# Side-chain swaps in a nanobody against 8-oxo-dGTP diphosphatase

The target is 8-oxo-dGTP diphosphatase from Francisellaceae.

Target sequence: MIKASIGIILNEERSKVYLSLRQAHQTYSGFWEFPGGKVEENESYEECIKREIFEEVGIIAQELELLEKKDYINKYNIHIFLEFYLITKYEGLPKAKEGQKLKLVNIYDLNKYNILPASESVIEKLIKLNKQI

Starting nanobody, numbered sequentially along the chain: EVQLQESGGGLVQAGGSLRLSCAASGRTSSVKYMGWFRQAPGKEREFVAEINLKSGSTYYADSVKGRFTISRDNAKNTVYLQMNSLKPEDTAVYYCAAWKTWDFPIDYWGQGTQVTVSS

In silico complex, binder last:
């Protein structure tokens, strides 16, 4: 079973999130994704997302909130056990460290973006939470 | 851009072994994972094995676990698939793959190398 951790990086006002645009050479070119990666041996989901966010966008995550757990089955029938975290406090400014295009997007506009399939349910959850505020 | 070149395919008797190689060139820092897929005649392409290029962590399809071993040589930007105890049902074109995202949207494919296991 593969485990993965995904980070939803909020701005200070918690009204916007960072998305990365998939590049022309990648499958799903032109789709948007959240930072994340596979959980390594002897690593928690939280440790994983802190490491991946530092590598991808250069921030040191300090406070995380679990948003969703999901058993995702990809097109190769492989189960990927996902945990999505809101990153609510961090040091530094998010910047593209891996050559990706990084964009700060209003949460209520998220349904206007093509998001990778594994993350679609989180989009609905984020929009619902933002509307209740 | 990343280019992937497979080698090591061929004809082998059942119970035998083969070692496939996949050399990566180009912007190899743009990928986090490499691995192998295979496609038998009339079937869909299926996952075989993967390796995380930084940590060395591996994952295998159930059908090959215990018989196949994926490894890497970071100095040569090369991954290997050691295939032991081969069976006729392992006959397929084997493709090297490379990708960045955890959910297997494969970013790059090799051209494939034929493996044929005779009874």
């Amino acid at each position: 079973m593969i485990k993965a951790s995904i980070g939803i990086i909020l701005n200070e006002e918690r009204s916007k999130v960072y998305l990365s645009l998939r590049q022309a050479h990648q499958t799903y070119s032109g789709f948007w994704e959240f930072p994340g990666g596979k959980v390594e041996e002897n690593e928690s989901y939280e440790e994983c997302i802190k490491r991946e966010i530092f590598e991808e966008v250069g921030i040191i995550a300090q406070e995380l909130e679990l948003l969703e757990k999901k058993d995702y089955i990809n097109k190769y029938n492989i189960h990927i056990f996902l945990e999505f975290y809101l990153i609510t406090k961090y040091e530094g400014l998010p910047k593209a460290k891996e050559g990706q295009k990084l964009k700060l997007v209003n949460i209520y506009d998220l349904n206007k973006y093509n998001i990778l399939p594994a993350s679609e349910s989180v989009i609905e959850k984020l929009i619902k939470l933002n509307k209740q505020i | 851009e990343v280019q992937l070149q497979e080698s090591g395919g061929g004809l082998v008797q059942a119970g035998g072994s083969l070692r496939l190689s996949c050399a990566a060139s180009g912007r190899t820092s743009s990928v986090k994972y490499m691995g192998w897929f295979r496609q038998a005649p009339g079937k869909e392409r299926e996952f075989v094995a993967e390796i995380n290029l930084k940590s060395g962590s591996t994952y295998y399809a159930d059908s090959v676990k215990g018989r196949f071993t994926i490894s890497r040589d970071n100095a040569k930007n090369t991954v290997y698939l050691q295939m032991n105890s081969l069976k006729p049902e392992d006959t397929a074109v084997y493709y090297c793959a490379a990708w960045k995202t955890w959910d297997f949207p494969i970013d790059y494919w090799g051209q494939g190398t034929q493996v044929t296991v005779s009874s």

All structures and outcomes here are computed predictions, with no experimental test behind them.

## Trial 1: Phe104→Tyr

Phe104→Tyr, in the binder's CDR3, is predicted to be beneficial. The phenylalanine rests against target Ile2, Tyr76 and Ile78. Tyrosine keeps these contacts, also reaches target Ile80 and Lys38, and hydrogen-bonds to the lysine. A ring with a polar tip seems well suited to a hydrophobic patch with a charged edge. This variant becomes the working design.

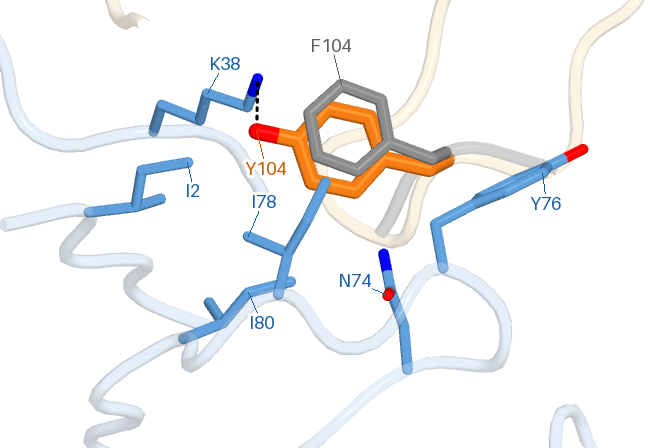
Phe104→Tyr, with the old side chain in gray, the new one in orange, and target Ile2, Lys38, Asn74, Tyr76, Ile78 and Ile80 in blue. The close-ups each come from a single predicted structure, whose polar contacts are dashed; some don't hold up in repeat predictions, and the text doesn't count them.

## Trial 2: Tyr104→Trp

Enlarging the same ring with Tyr104→Trp has a negative predicted effect. Tryptophan still covers the hydrophobic patch and extends to target Asn74, but it neither touches nor hydrogen-bonds to target Lys38. That link probably matters more than extra ring surface, and Tyr104 stays.

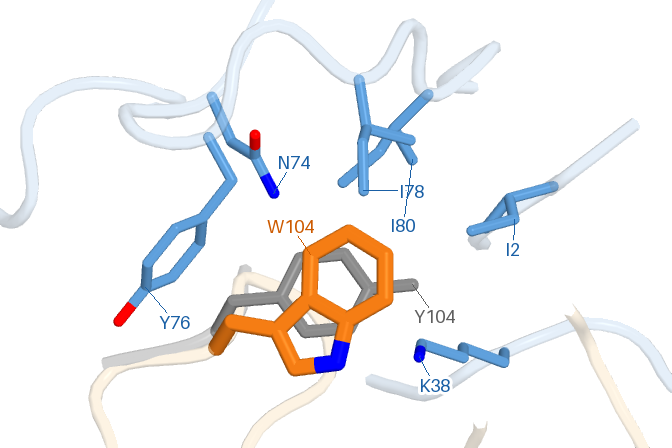
Tyr104→Trp among target Ile2, Lys38, Asn74, Tyr76, Ile78 and Ile80.

## Trial 3: Tyr33→Gln + Ile106→Asn

Tyr33→Gln + Ile106→Asn, in CDR1 and CDR3 respectively, is predicted to be deleterious. Gln33 still lies against target Lys38 but lacks the tyrosine's hydrogen bond to its backbone. Asn106 keeps the main-chain bond to target Thr27 while giving up the isoleucine's packing against target Tyr76. Either loss could be responsible, and neither swap is kept.

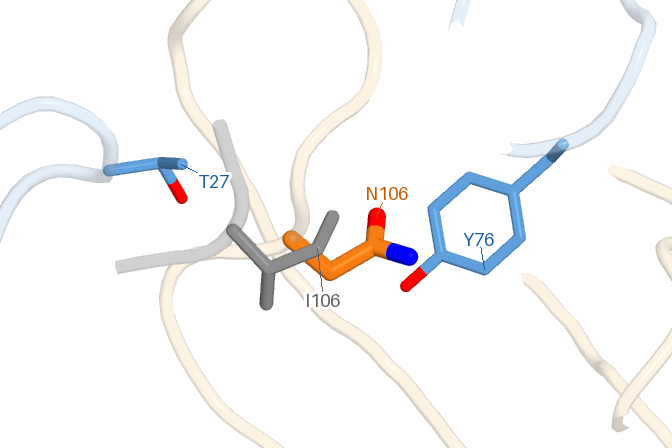
Ile106→Asn beside target Thr27 and Tyr76.

## Trial 4: Lys100→Ser

The CDR3 swap Lys100→Ser is predicted to be neutral. Lysine leans on target Glu98 and forms a salt bridge with it, whereas the short serine hydrogen-bonds to target Gln26. Either the new bond compensates or the bridge is worth little. The working design retains lysine.

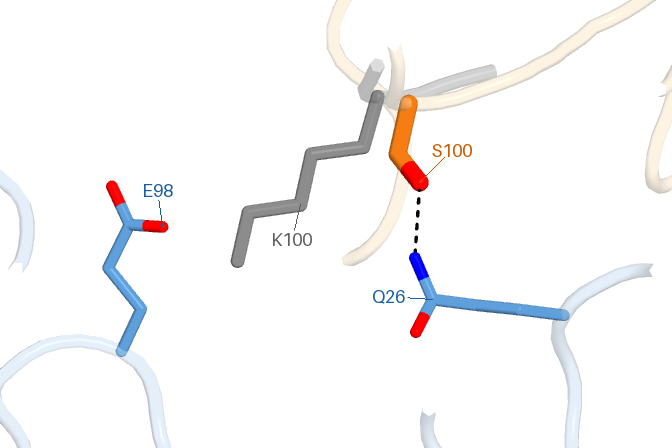
Lys100→Ser with target Gln26 and Glu98.

## Trial 5: Lys32→Arg + Ile106→Val

For Lys32→Arg + Ile106→Val, the predicted effect is negative. In CDR1, Lys32 pairs with target Glu52 and Glu56. Arginine exchanges Glu56 for target Glu98 and brings its charge close to target Arg51. Valine, a carbon shorter than isoleucine, holds the backbone bond to target Thr27 but no longer reaches target Tyr76. Repulsion and lost packing are both plausible costs, and the pair is dropped.

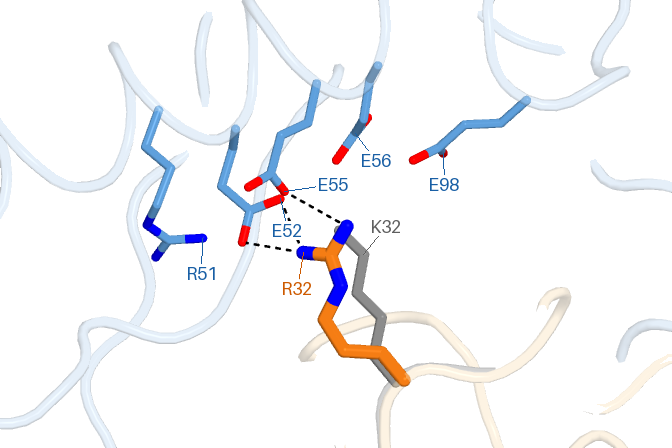
Lys32→Arg near target Arg51, Glu52, Glu55, Glu56 and Glu98.

## Trial 6: Tyr33→Lys + Tyr108→Asn

Tyr33→Lys + Tyr108→Asn is predicted to be strongly deleterious and is discarded. In the working design, Tyr33 lies along target Lys38 and bonds to its backbone, while Tyr108, at the end of CDR3, rests on target His25. The variant cannot be placed reliably on the target, so its contacts are unknown. Removing both rings while setting one lysine beside another may be too disruptive.

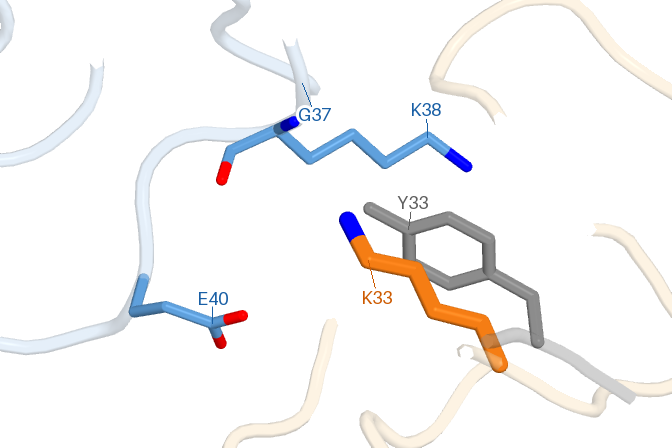
Tyr33→Lys with target Gly37, Lys38 and Glu40.

## Trial 7: Asp107→His

Asp107→His, in CDR3, has a strongly negative predicted effect. The aspartate forms a salt bridge with target Arg22, touches target Gln26 and hydrogen-bonds to the backbone of target Thr27. With histidine, the modelled complex is too uncertain to interpret. A bulkier, mostly uncharged ring presumably cannot stand in for the carboxylate, so Asp107 remains.

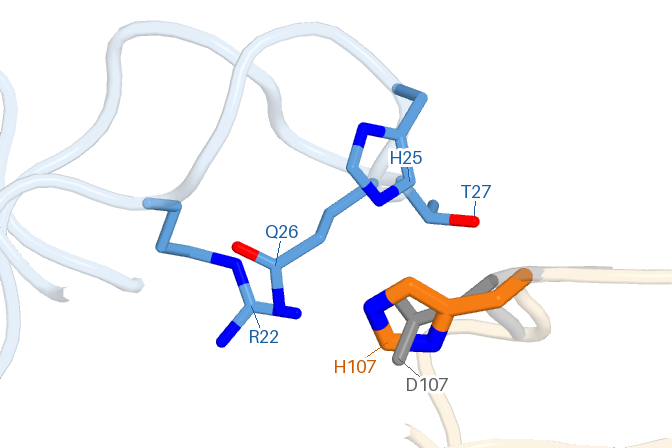
Asp107→His beside target Arg22, His25, Gln26 and Thr27.

## Trial 8: Tyr33→Asp + Thr101→Gly

The predicted effect of Tyr33→Asp + Thr101→Gly is positive. Asp33 engages target Lys38 through a salt bridge, replacing the tyrosine's packing and hydrogen bond. In CDR3, Gly101 gives up the threonine's bond to target Arg22 and makes no lasting contact. Binder Lys32 and Lys54 also lose bridges to target Glu56 and Glu55, respectively.

The gain could come from the new charge pair or from glycine letting the loop settle more comfortably, but the trial cannot separate them. Both swaps enter the working design.

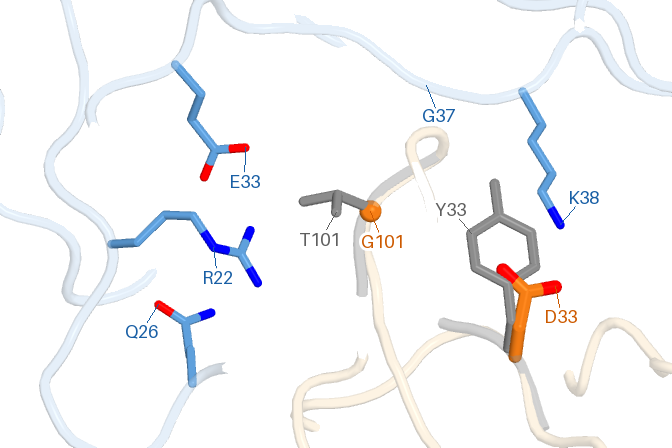
Tyr33→Asp + Thr101→Gly with target Arg22, Gln26, Glu33, Gly37 and Lys38.

## Trial 9: Pro105→Leu

Pro105→Leu, further along CDR3, is predicted to be beneficial. Proline sits against target Arg22 and bonds to it through the main chain. Leucine instead nestles against target Thr27, Tyr28 and Leu116. Burying a branched hydrophobic side chain there apparently outweighs losing the arginine contact and a bond between binder Asp107 and target Gln26. Leu105 is carried forward.

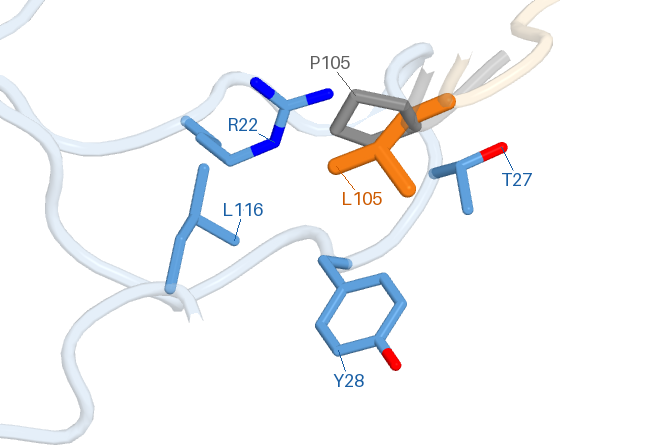
Pro105→Leu among target Arg22, Thr27, Tyr28 and Leu116.

## Trial 10: Asp33→Tyr + Lys100→Arg

Asp33→Tyr + Lys100→Arg has a positive predicted effect, and both swaps are kept. The restored tyrosine trades the salt bridge with target Lys38 for packing, while arginine preserves the bridge to target Glu98. Hydrogen bonds also return between binder Asn52 and target Glu40, and between binder Tyr104 and target Lys38. Neither swap can take sole credit, but a negative charge at binder position 33 looks unnecessary.

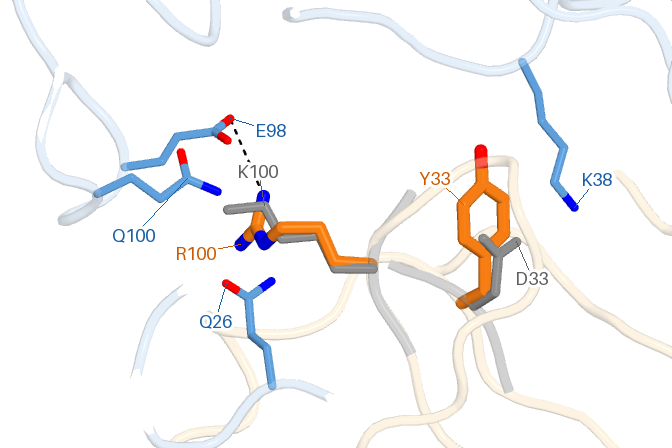
Asp33→Tyr + Lys100→Arg with target Gln26, Lys38, Glu98 and Gln100.

## Trial 11: Trp102→Phe + Ile106→Tyr

Together, the CDR3 swaps Trp102→Phe + Ile106→Tyr are predicted to be strongly deleterious. Trp102 fills a pocket lined by target Ala4, Ile6, Gly36, Gly37, Ile80, Leu82 and Ala118, and the smaller phenylalanine loses Ile80 and Ala118. Tyr106 keeps the isoleucine's contacts with target Thr27 and Tyr76. An underfilled pocket or awkward bulk at binder position 106 could explain the result. Neither swap is adopted.

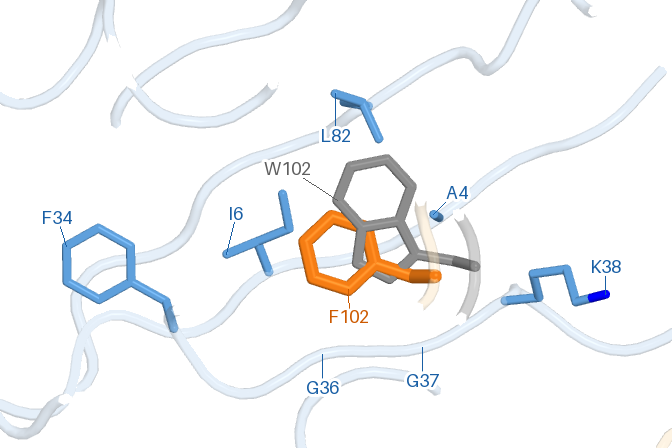
Trp102→Phe among target Ala4, Ile6, Phe34, Gly36, Gly37, Lys38 and Leu82.

## Trial 12: Ile106→Leu

For Ile106→Leu, the predicted effect is negative, so isoleucine stays. Both isomers touch target Tyr76 and bond through their backbone to target Thr27. Elsewhere, binder Tyr59 loses touch with target Met1, while other contacts appear. These changes do not readily explain the result, though isoleucine's branching near the backbone may support the loop better.

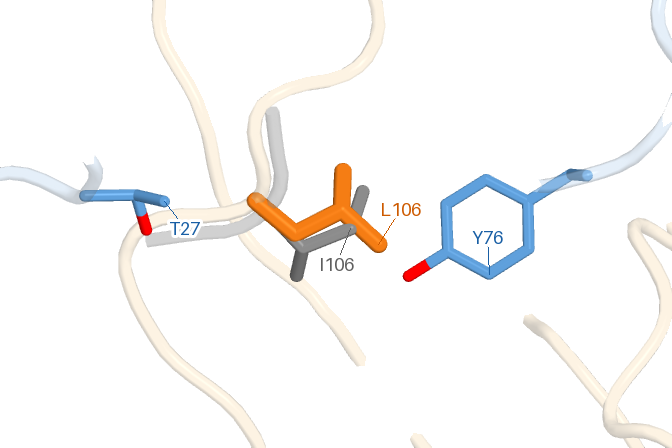
Ile106→Leu beside target Thr27 and Tyr76.

## Trial 13: Arg100→Gln

Arg100→Gln is predicted to be neutral. The salt bridge to target Glu98 disappears, and glutamine only grazes that residue and target Gln26. Taken with the earlier serine swap, this suggests the bridge contributes little. The working design keeps arginine.

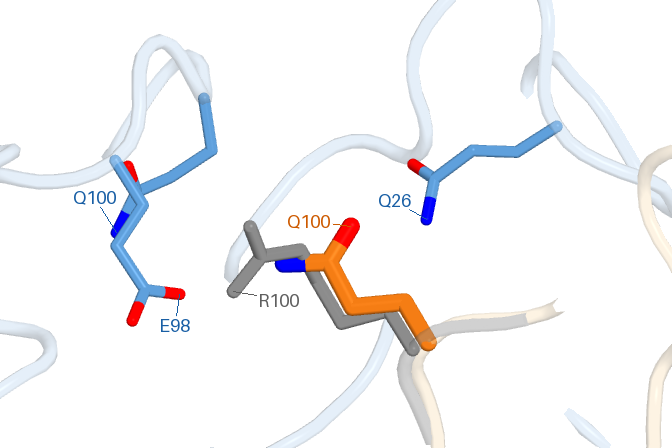
Arg100→Gln near target Gln26, Glu98 and Gln100.

## Trial 14: Asn52→Arg + Trp102→Lys

Asn52→Arg + Trp102→Lys has a strongly negative predicted effect. In CDR2, arginine replaces a hydrogen bond to target Glu40 with salt bridges to target Glu40, Glu52 and Glu55, although it also approaches target Arg51. Lys102 bonds to the backbone of target Phe34 but leaves target Ile80, Leu82 and Ala118 untouched. Burying a charge in a largely hydrophobic pocket is a likely cost, and the arginine may add its own. Both swaps are discarded.

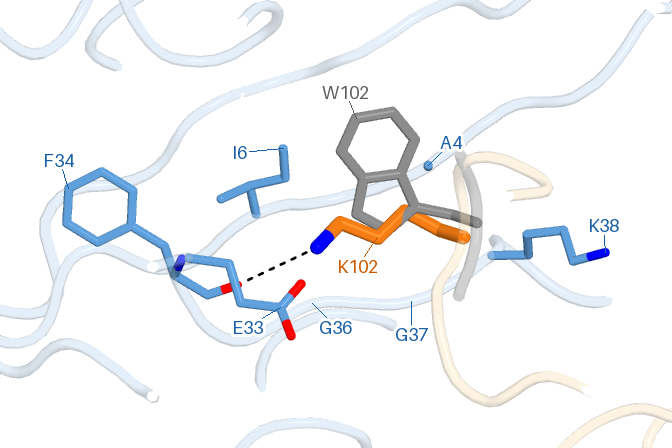
Trp102→Lys with target Ala4, Ile6, Glu33, Phe34, Gly36, Gly37 and Lys38.

## Trial 15: Trp102→Tyr

On its own, Trp102→Tyr is predicted to be neutral, and tryptophan is retained. Tyrosine keeps most of the pocket contacts but loses target Ile80 and Ala118, just as phenylalanine does. Those contacts therefore seem dispensable. This casts suspicion on Ile106→Tyr in trial 11, although phenylalanine has not been tried alone.

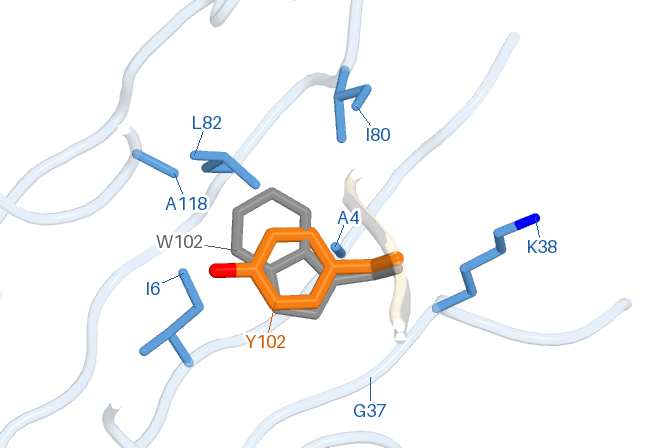
Trp102→Tyr among target Ala4, Ile6, Gly37, Lys38, Ile80, Leu82 and Ala118.

## Trial 16: Tyr33→Leu + Leu105→Phe

Tyr33→Leu + Leu105→Phe is predicted to be deleterious. Leu33 only brushes target Lys38, where the tyrosine packs, while Phe105 meets the same target residues as leucine: Thr27, Tyr28 and Leu116. Weaker packing on the lysine is the visible loss, but a rigid ring at binder position 105 might also fit less well. The working design is unchanged.

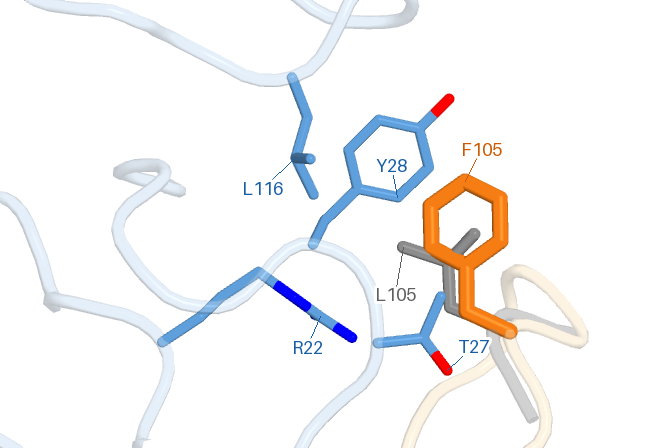
Leu105→Phe beside target Arg22, Thr27, Tyr28 and Leu116.

## Trial 17: Trp102→His

The predicted effect of Trp102→His is strongly negative. Histidine holds on to target Ala4 and Ile6 and picks up target Lys38, but loses the pocket's Gly36, Gly37, Ile80, Leu82 and Ala118. Since tyrosine is tolerated, the imidazole is probably too small or too polar for this cavity. Trp102 stays.

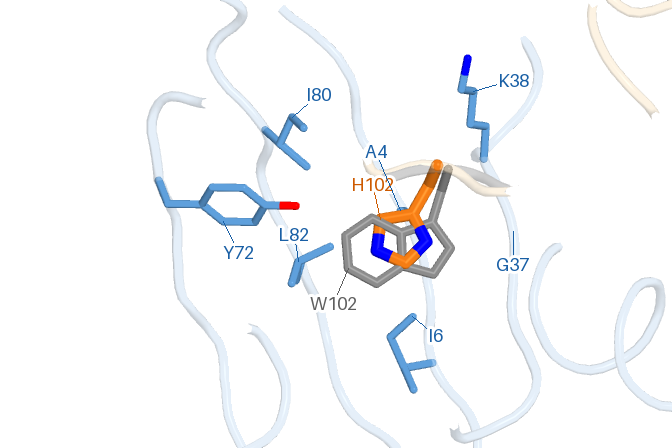
Trp102→His with target Ala4, Ile6, Gly37, Lys38, Tyr72, Ile80 and Leu82.

## Trial 18: Asp103→Thr + Ile106→Thr

Asp103→Thr + Ile106→Thr, both in CDR3, is predicted to be strongly deleterious. Thr103 removes a negative charge near target Glu33 and makes a main-chain bond to target Asn74. However, Thr106 loses the packing against target Tyr76, and neighbouring binder Asp107 loses its bond to the backbone of target Thr27. Disturbing this stretch may outweigh any relief of repulsion, or Asp103 may help shape the loop. Neither swap is kept.

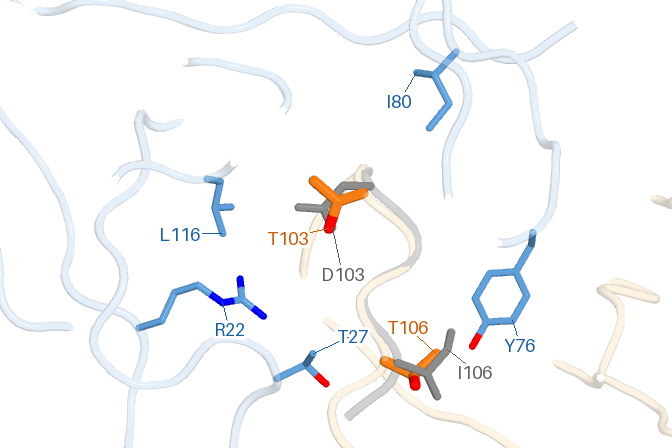
Asp103→Thr + Ile106→Thr with target Arg22, Thr27, Tyr76, Ile80 and Leu116.

## The final design and what the target wants

The best design overall is the working design from trial 10, which differs from the start by Lys100→Arg + Thr101→Gly + Phe104→Tyr + Pro105→Leu. The combined predicted effect is strongly positive, and the interface is modelled with confidence.

Final sequence: EVQLQESGGGLVQAGGSLRLSCAASGRTSSVKYMGWFRQAPGKEREFVAEINLKSGSTYYADSVKGRFTISRDNAKNTVYLQMNSLKPEDTAVYYCAAWRGWDYLIDYWGQGTQVTVSS

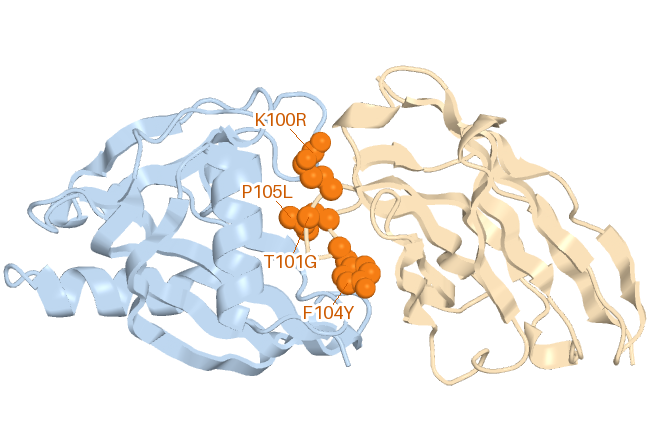
The whole final complex, with the target in pale blue, the binder in pale orange and the side chains that differ from the start as orange spheres.

The predictions favor an interface carried mainly by CDR3. Binder position 102 needs a large aromatic side chain, tryptophan or tyrosine, in the pocket around target Ala4, Ile6 and Leu82. Tyrosine is preferred at 104, where it covers hydrophobic surface and bonds to target Lys38, and leucine at 105, against target Tyr28 and Leu116. Isoleucine at 106 and aspartate at 107 appear to secure the loop beside target Tyr76 and Thr27.

Binder position 100 is permissive and needs no charge. Gly101 and Tyr33 belong to the best combination, though neither is assessed alone. Around this core, the favored design keeps binder Lys32 against target Glu52 and Glu55, binder Glu50 against target Lys38, binder Asn52 against target Glu40, and binder Tyr108 on target His25.

The predictions argue against histidine at binder position 102 or 107, tryptophan at 104, and even the conservative leucine at 106. Paired swaps also caution against lysine in the pocket, positive charge near target Arg51, and removing the binder's tyrosines at 33 and 108 together. Overall, they favor well-fitted hydrophobic side chains and well-placed hydrogen bonds over simply adding salt bridges.